The target is a HEAT repeat domain-containing protein.

Target sequence: MSIKEILKSKKKPKEIVELLAKKLKSDSKAIDEVIQCFENGTTAEKGNCMEAIEYVTKENPKFAKNCLDFVIAHINDKARRVKWEACRIIGNVAKNFPDKIKTVIPKLLENVNDESTVVRWSVAFALTEVAKCNAEMQKELIPEFKKIIERETNKGVKNIYLKYLKNVELRKRNKRNKFFNG

Starting minibinder sequence: MAEKTNFTKEEIEEAAEDIRSLIQNGFPEELFDSPLMKVVYKALKSKEPFVIIAADGSEIDVTPYL

Structure prediction before any mutation:
Amino acid sequence: MSIKEILKSKKKPKEIVELLAKKLKSDSKAIDEVIQCFENGTTAEKGNCMEAIEYVTKENPKFAKNCLDFVIAHINDKARRVKWEACRIIGNVAKNFPDKIKTVIPKLLENVNDESTVVRWSVAFALTEVAKCNAEMQKELIPEFKKIIERETNKGVKNIYLKYLKNVELRKRNKRNKFFNG
Amino acid sequence: MAEKTNFTKEEIEEAAEDIRSLIQNGFPEELFDSPLMKVVYKALKSKEPFVIIAADGSEIDVTPYL
């Protein structure tokens, strides 16, 4: 079945996403048809396309070489499901594309106050994964995380940032302990 | 069971697809904190038949989204 035939099928949304992901895994050139169908699709079809890409990049982050500019273009999409799936993909692949991912930080920060709690949660995942890439990104993002925590009302979203900051503090304590003991 | 809402059919169906995706990907239910997501999640996990009544009075069964 072609990508278009899968998207237009009467199958359940879960099956559609799984079939799209399977096709992308077996033939990376299928990404071109997925993008074309995304651009011409309904809101639901756009969501199914982006979710399928998220599934592939979750297992194989290097797949994003084929679609990273497309994903970046949709971080601030009008559709909330497209938006959170794009943010999830960024988090999945950040370590594999550190130079490109640095340019994405402003776009991610635009979503930290999104009305959708799921978007804010997906952004928190993406931003904390970006902060893990290197010390420069960590230094840039820690002040932003502190501001976000002050405003965030959802405990789940807040905990992503708090857990990241705790791990940074634990690493600092371990380095001080090694210095004094060594 | 039935629950009246002021949401459109489109809003209810979109939230049902959203929650289907979130459950499948292991997102914690505490993220379902909007009134729309709460009523849709309640309907999806109900052991009894449960319909959501949209703003126009139409009855929406969200179980096909699972």
């Amino acid at each position: 079945m072609s990508i278009k035939e899968i998207l237009k099928s009467k199958k359940k949304p879960k099956e559609i996403v799984e079939l799209l992901a399977k096709k992308l895994k077996s033939d990376s050139k299928a990404i071109d048809e997925v993008i074309q169908c995304f651009e011409n699709g309904t809101t639901a079809e756009k969501g199914n396309c982006m979710e399928a890409i998220e599934y592939v990049t979750k297992e194989n982050p290097k797949f994003a070489k084929n679609c990273l500019d497309f994903v970046i273009a949709h971080i601030n999409d009008k559709a909330r499901r497209v938006k959170w799936e794009a943010c999830r993909i960024i988090g999945n692949v950040a370590k594999n594309f550190p130079d490109k991912i640095k340019t994405v930080i402003p776009k991610l920060l635009e979503n930290v106050n999104d009305e959708s709690t799921v978007v804010r949660w997906s952004v928190a995942f993406a931003l904390t994964e970006v902060a893990k890439c290197n010390a420069e990104m960590q230094k840039e993002l820690i002040p932003e995380f502190k501001k976000i925590i002050e405003r965030e009302t959802n405990k789940g979203v807040k905990n992503i940032y708090l857990k990241y900051l705790k791990n940074v503090e634990l690493r600092k304590r371990n380095k001080r302990n090694k210095f004094f003991n060594g | 069971m039935a629950e009246k809402t002021n949401f459109t059919k489109e809003e209810i169906e979109e939230a049902a697809e959203d929650i289907r995706s979130l459950i499948q990907n292991g997102f914690p239910e505490e993220l379902f904190d909007s009134p729309l997501m709460k009523v849709v999640y309640k309907a999806l996990k109900s052991k009894e038949p449960f319909v959501i009544i949209a703003a126009d009075g139409s009855e929406i069964d969200v179980t096909p989204y699972l």

All structures and binding effects described here come from computation, and none has been measured.

## Mutant 1: D18Y

Asp18, in the binder's first helix, forms a salt bridge with the target's Arg80 and lies against its Trp84. What happens when D18Y puts an aromatic ring here?

Predicted affinity falls, and the starting sequence remains the working design. The calculation cannot place the mutant reliably on the target, so its contacts are unknown. Tyrosine lacks the negative charge that pairs with Arg80, and it may also be too bulky for the space beside Trp84.

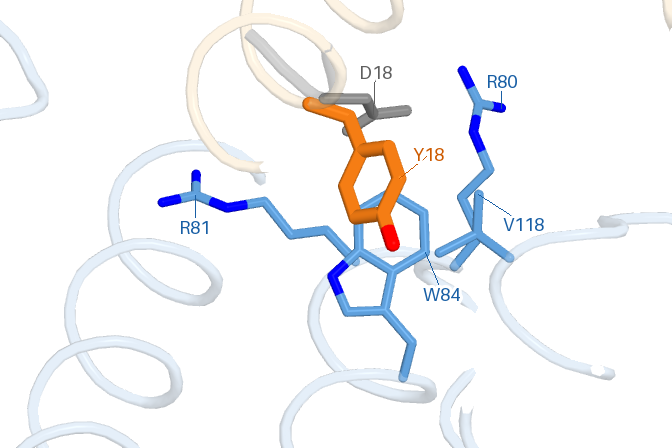
D18Y, laid onto the earlier design's pose near target Arg80 and Trp84, with the old side chain in gray, the new one in orange and target residues in blue. In every panel, a dashed line is a polar contact in that particular model; only those that persist from model to model count as bonds in the text.

## Mutant 2: F27Y and F32Y

In the loop after that helix, binder Phe27 rests against the target's Arg88, Val118 and Trp121, while binder Phe32 has no consistent contact with the target. What does adding a hydroxyl to each ring, through F27Y and F32Y, do?

Predicted affinity rises sharply, and both mutations enter the working design. Tyr27 gives up the contact with Val118 but stays against Arg88 and Trp121, and now hydrogen-bonds to Arg88. Tyr32 still has no lasting partner on the target. Elsewhere, binder Gln24 gains a hydrogen bond to target Glu18, binder Ser21 loses one to target Glu85, and binder Glu17 no longer packs against target Arg81. The bond to Arg88 is a plausible source of the gain, though this mutant alone cannot separate the two mutations.

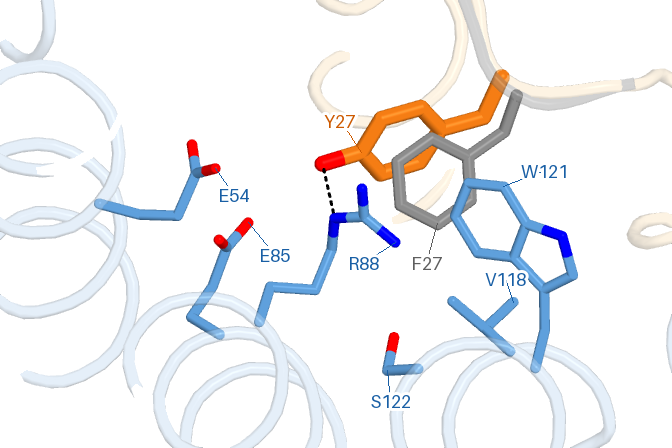
F27Y, with target residues including Arg88, Val118 and Trp121.

## Mutant 3: Y27F

Binder Tyr27 hydrogen-bonds to the target's Arg88 and packs against both Arg88 and Trp121. How does the design fare if Y27F removes that hydroxyl while binder Tyr32 stays?

The calculation disfavors the reversal, so Tyr27 is kept. Phe27 regains Val118 but loses the hydrogen bond to Arg88. The hydrogen bonds from binder Gln24 to target Glu18 and from binder Asn25 to target Lys58 also disappear. This comparison isolates the hydroxyl at position 27, which probably helps by giving the arginine a polar partner while the ring keeps its packing.

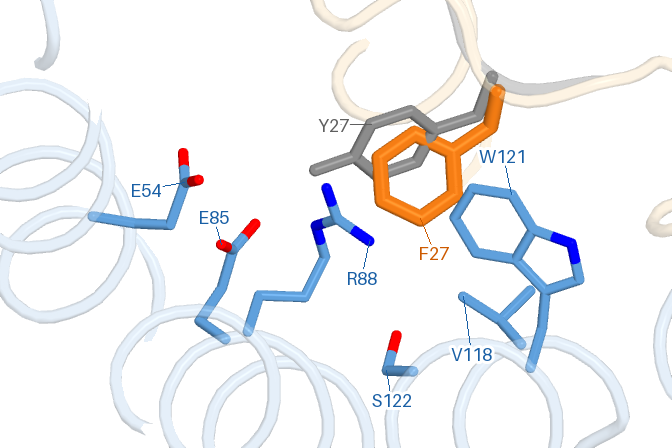
Y27F, with target Arg88, Val118 and Trp121 among the residues drawn.

## Mutant 4: R20A and S21D

On the binder's first helix, Arg20 forms a salt bridge with the target's Glu51, lies along Pro13 and Lys14, and sits near the like-charged Arg81. Its neighbor Ser21 hydrogen-bonds to the same Glu51. What follows from combining R20A with S21D?

Predicted affinity falls steeply, and neither mutation is kept. No trustworthy pose emerges. A likely explanation is that Glu51 loses its positive partner and is offered a repelling carboxylate in place of the serine, although the share of each mutation is unknown.

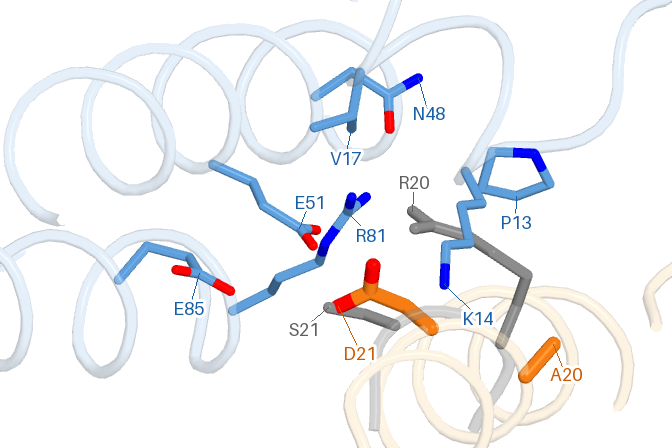
R20A and S21D, near target Pro13, Lys14, Glu51 and Arg81.

## Mutant 5: E14A and E30I

Glu14, in the binder's first helix, packs against the target's Arg80 and forms a salt bridge with it. Binder Glu30, in the loop, hydrogen-bonds through its backbone to target Asn154, and both touches target Gly156 and bonds to its backbone. What is the effect of making both nonpolar with E14A and E30I?

The pair is strongly disfavored by the calculation, and the working design stands. Ala14 holds Arg80 only through a backbone hydrogen bond. Ile30 keeps the backbone bond to Asn154 and lies against target Lys155 and Gly156, but no longer hydrogen-bonds to Gly156. Binder Gln24 also loses its bond to target Glu18, and binder Tyr27 its packing on target Arg88. The added nonpolar contact seems not to repay the lost polar ones, but either mutation could be responsible.

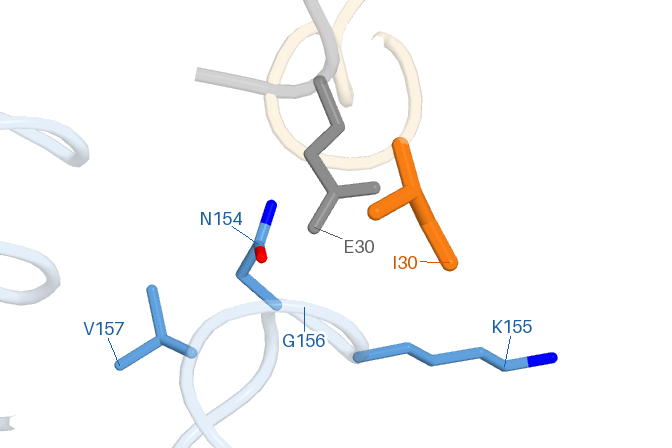
E30I, beside target Asn154, Lys155 and Gly156.

## Mutant 6: R20E and Q24E

Binder Arg20 pairs with the target's Glu51 and touches Pro13 and Lys14, with Arg81 close by. One helical turn along, binder Gln24 rests on Lys14 and hydrogen-bonds to target Glu18 and Tyr55. How does the interface respond when R20E and Q24E make both positions acidic?

There is a large fall in predicted affinity, and both mutations are discarded. The model cannot settle on a binding arrangement. Although Lys14 and Arg81 might welcome negative charge, the new glutamates would also face the target's Glu51 and Glu18, and repulsion there may dominate.

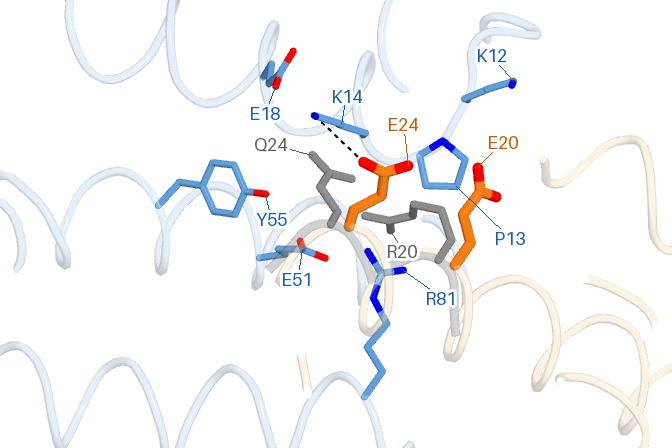
R20E and Q24E, with target Lys14, Glu18, Glu51, Tyr55 and Arg81 among the residues drawn.

## Mutant 7: F7Y and E17Q

Phe7, in a loop near the binder's N-terminus, makes no persistent contact with the target. Binder Glu17, in the first helix, touches the target's Pro13 and forms a salt bridge with its Arg81. What comes of F7Y together with E17Q?

Predicted affinity rises, and this mutant becomes the working design. Tyr7 has no steady target contact either. Gln17 gives up the salt bridge but packs against both Pro13 and Arg81. In the starting model, Glu17 also lies near the target's Glu51, so a neutral amide may ease repulsion while filling much the same space. An indirect contribution from Tyr7 cannot be excluded.

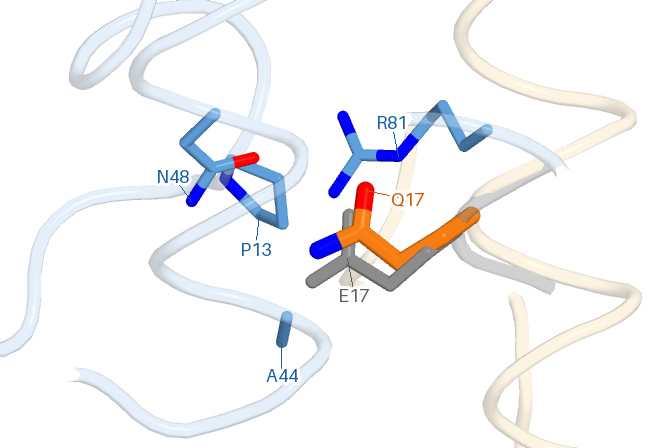
E17Q, with target Pro13, Ala44, Asn48 and Arg81.

## Mutant 8: Y27S and E30Q

The binder's Tyr27 lies against target Arg88 and Trp121 and hydrogen-bonds to the arginine, while its Glu30 makes a backbone hydrogen bond to target Asn154. What do Y27S and E30Q do to this loop's modelled grip?

The calculation disfavors them heavily, and the working design is unchanged. The mutant has no dependable pose. Serine retains a hydroxyl, but it probably cannot reach Arg88 and has no ring to lay against Trp121. Removing the charge at position 30 may add to the loss.

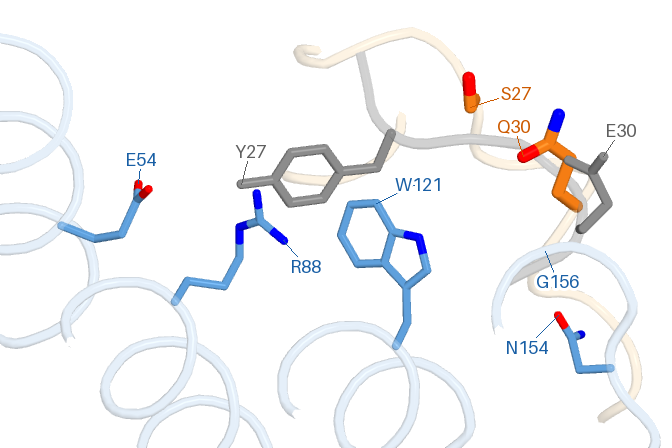
Y27S and E30Q, laid onto the earlier design's pose near target Arg88, Trp121, Asn154 and Gly156.

## Mutant 9: Y65D

Tyr65, near the binder's C-terminus, rests on the target's Pro13. What happens when Y65D exchanges the ring for a short acidic side chain?

Predicted affinity drops by a wide margin, so Tyr65 stays. Asp65 forms a salt bridge with target Lys12, and binder Leu22 gains contact with target Trp84, but both position 65 and binder Gln17 lose touch with Pro13. Proline rings pack well against aromatic side chains, and a salt bridge that is probably exposed to water appears to be a poor substitute.

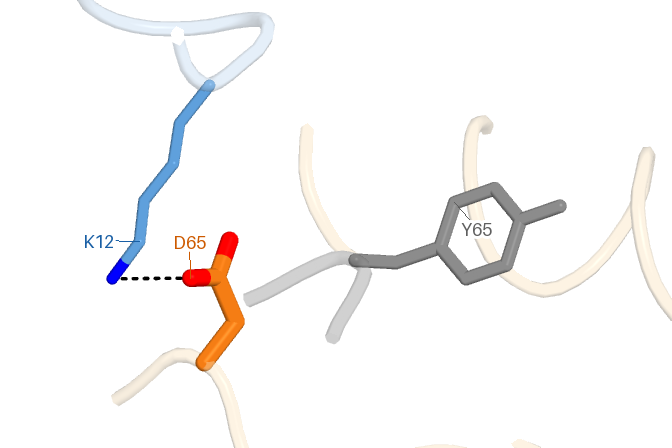
Y65D beside target Lys12, with the old binder laid onto the new pose.

## Mutant 10: L22K and E30D

Leu22, in the binder's first helix, packs against the target's Val118, and binder Glu30 bonds through its backbone to target Asn154. How does the combination of L22K and E30D perform?

It is strongly disfavored by the calculation and is not carried forward. With no reliable pose, the cause can only be inferred. Lysine would bring a charge to a nonpolar contact, which is usually costly. E30D keeps the charge and only shortens the side chain, but its effect is not separated here.

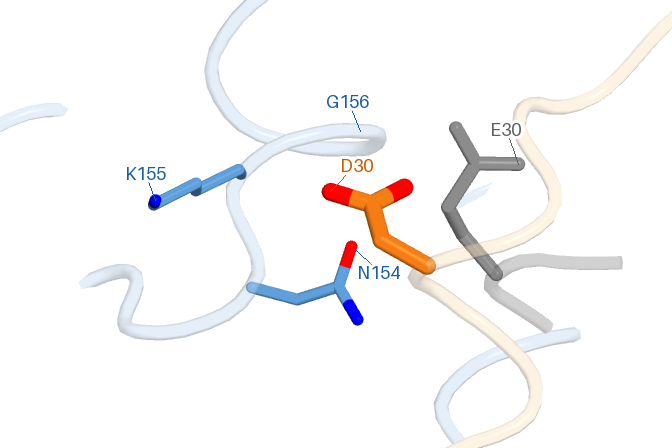
E30D, next to target Asn154, Lys155 and Gly156.

## Mutant 11: D18I and E30N

Binder Asp18 pairs with the target's Arg80 and touches its Trp84, while the backbone of binder Glu30 bonds to target Asn154. What results when D18I and E30N neutralize both?

Predicted affinity falls a long way, and the working design keeps both acids. The placement of this mutant is too uncertain to read contacts from. Isoleucine, like tyrosine before it, cannot form a salt bridge with Arg80, which fits a need for negative charge at position 18. E30N may contribute as well.

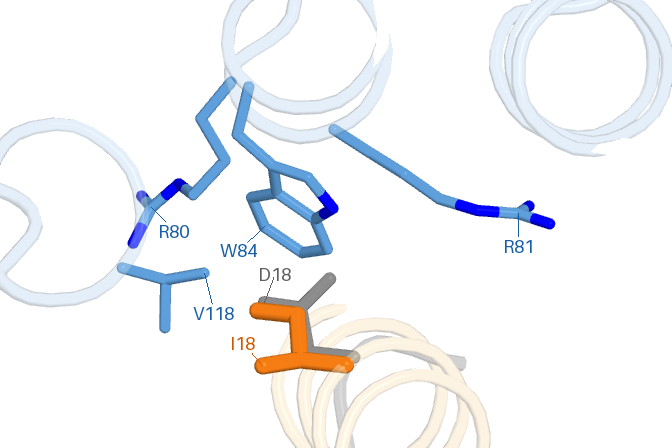
D18I, with target Arg80, Arg81, Trp84 and Val118.

## Mutant 12: E30I and L66E

Binder Glu30 has its backbone bond to the target's Asn154, and Leu66, the binder's last residue, only grazes target Lys12 and Lys14. What is the result of E30I with L66E?

The calculation again shows a large fall in affinity, and neither mutation is adopted. Ile30 keeps the backbone bond and packs against target Lys155 and Gly156, while Glu66 finds no stable partner. Binder Leu31 gains contact with target Thr117, but binder Gln17 leaves target Pro13, and binder Arg20 loses both its packing on Lys14 and its salt bridge with target Glu51. These losses along the helix may account for the fall, though the contacts do not show which mutation causes them.

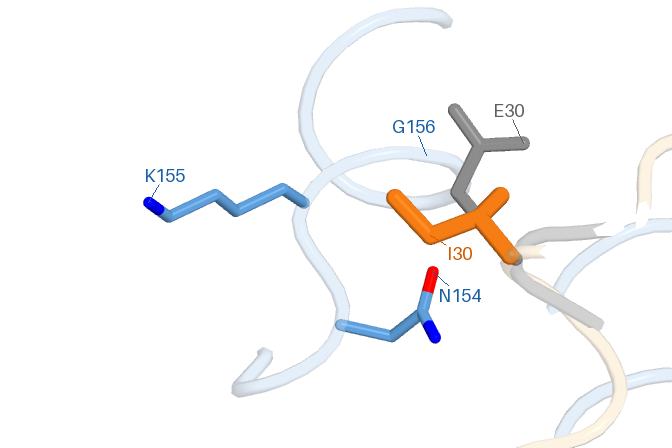
E30I, shown with target Asn154, Lys155 and Gly156.

## Mutant 13: D18K and R20S

The binder's Asp18 forms a salt bridge with target Arg80 beside Trp84. Its Arg20 forms one with target Glu51, touches Lys14 and lies near Arg81. What do D18K and R20S do together?

Predicted affinity is much lower, so the working design stays as it is. No credible pose is found. Lys18 would set a positive charge against Arg80, and Ser20 cannot replace the ion pair with Glu51. Any relief from removing the arginine near Arg81 seems too small to compensate.

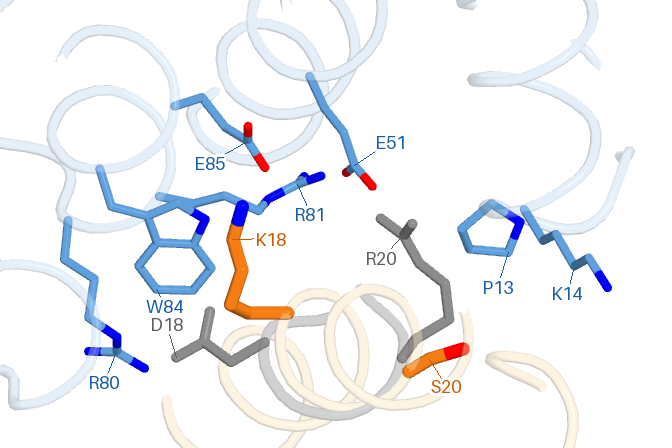
D18K and R20S, laid onto the earlier design's pose near target Glu51, Arg80, Arg81 and Trp84.

## Mutant 14: L66A

The binder's terminal Leu66 makes only glancing contact with the target's Lys12 and Lys14. What happens when L66A trims it to a methyl group?

The calculation favors the mutation, and it joins the working design. Ala66 has no regular contact with the target, and no other interactions change, so the contacts do not explain the gain. One possibility is that a large, largely unused nonpolar side chain is a liability at the chain's end.

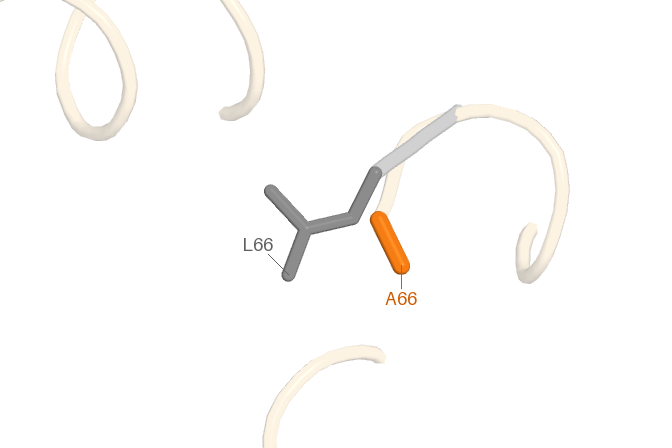
L66A, with no target residue close enough to be drawn.

## Mutant 15: Q24K and Y27I

Binder Gln24 lies on the target's Lys14 and hydrogen-bonds to its Glu18. Binder Tyr27 bonds to target Arg88 and packs against Arg88 and Trp121. How do Q24K and Y27I fare?

Predicted affinity falls sharply, and both are dropped. The calculation yields no convincing pose. Lys24 could pair with Glu18 but would also sit near the positive Lys14, and Ile27 has neither the flat ring nor the hydroxyl of tyrosine. Either change, or both, could explain the loss.

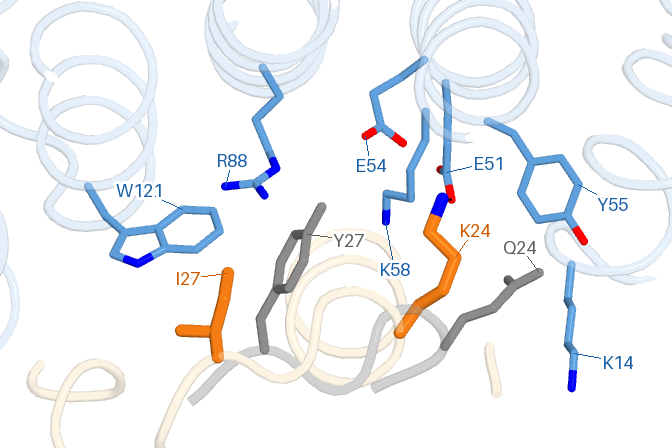
Q24K and Y27I, with target Lys14, Tyr55, Arg88 and Trp121 among the residues drawn.

## The final design and what the target wants

The best design overall is mutant 14, which carries F7Y, E17Q, F27Y, F32Y and L66A. Its interface is modelled with confidence, and its predicted affinity is far above that of the starting design.

Final sequence: MAEKTNYTKEEIEEAAQDIRSLIQNGYPEELYDSPLMKVVYKALKSKEPFVIIAADGSEIDVTPYA

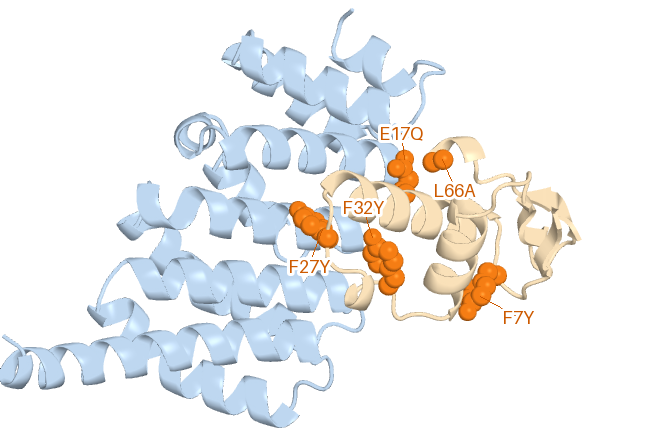
The whole final complex, with the target in pale blue, the binder in pale orange and the side chains that differ from the start as orange spheres.

Along the binder's first helix, the predictions favor side chains matched to the target's local charges. Acidic Glu14 and Asp18 face target Arg80, while Arg20 and Ser21 engage target Glu51. Neutral amides fit the mixed surroundings, with Gln17 against target Pro13 and Arg81, Gln24 at target Lys14 and Glu18, and Asn25 at target Tyr55 and Lys58. Nonpolar Leu22 covers target Val118. Of these binder positions, only 18 is mutated alone, so the evidence for the others is less direct.

Beyond the helix, the clearest computed preferences are for tyrosine at binder position 27, with its ring on target Trp121 and its hydroxyl available to Arg88, and for keeping Tyr65 against target Pro13. Binder Pro28 and Leu31 add packing on Trp121, and binder Asp33 hydrogen-bonds to target Thr117. At position 66, alanine is preferred to leucine.

The predictions argue against removing the charges that pair with the target's Arg80 and Glu51, placing acids opposite its glutamates, putting a charge against Val118, or trading the ring at binder position 65 for a salt bridge. Binder Glu30 is also best left alone, since every mutant that changes it is strongly disfavored, although each of those carries a second mutation.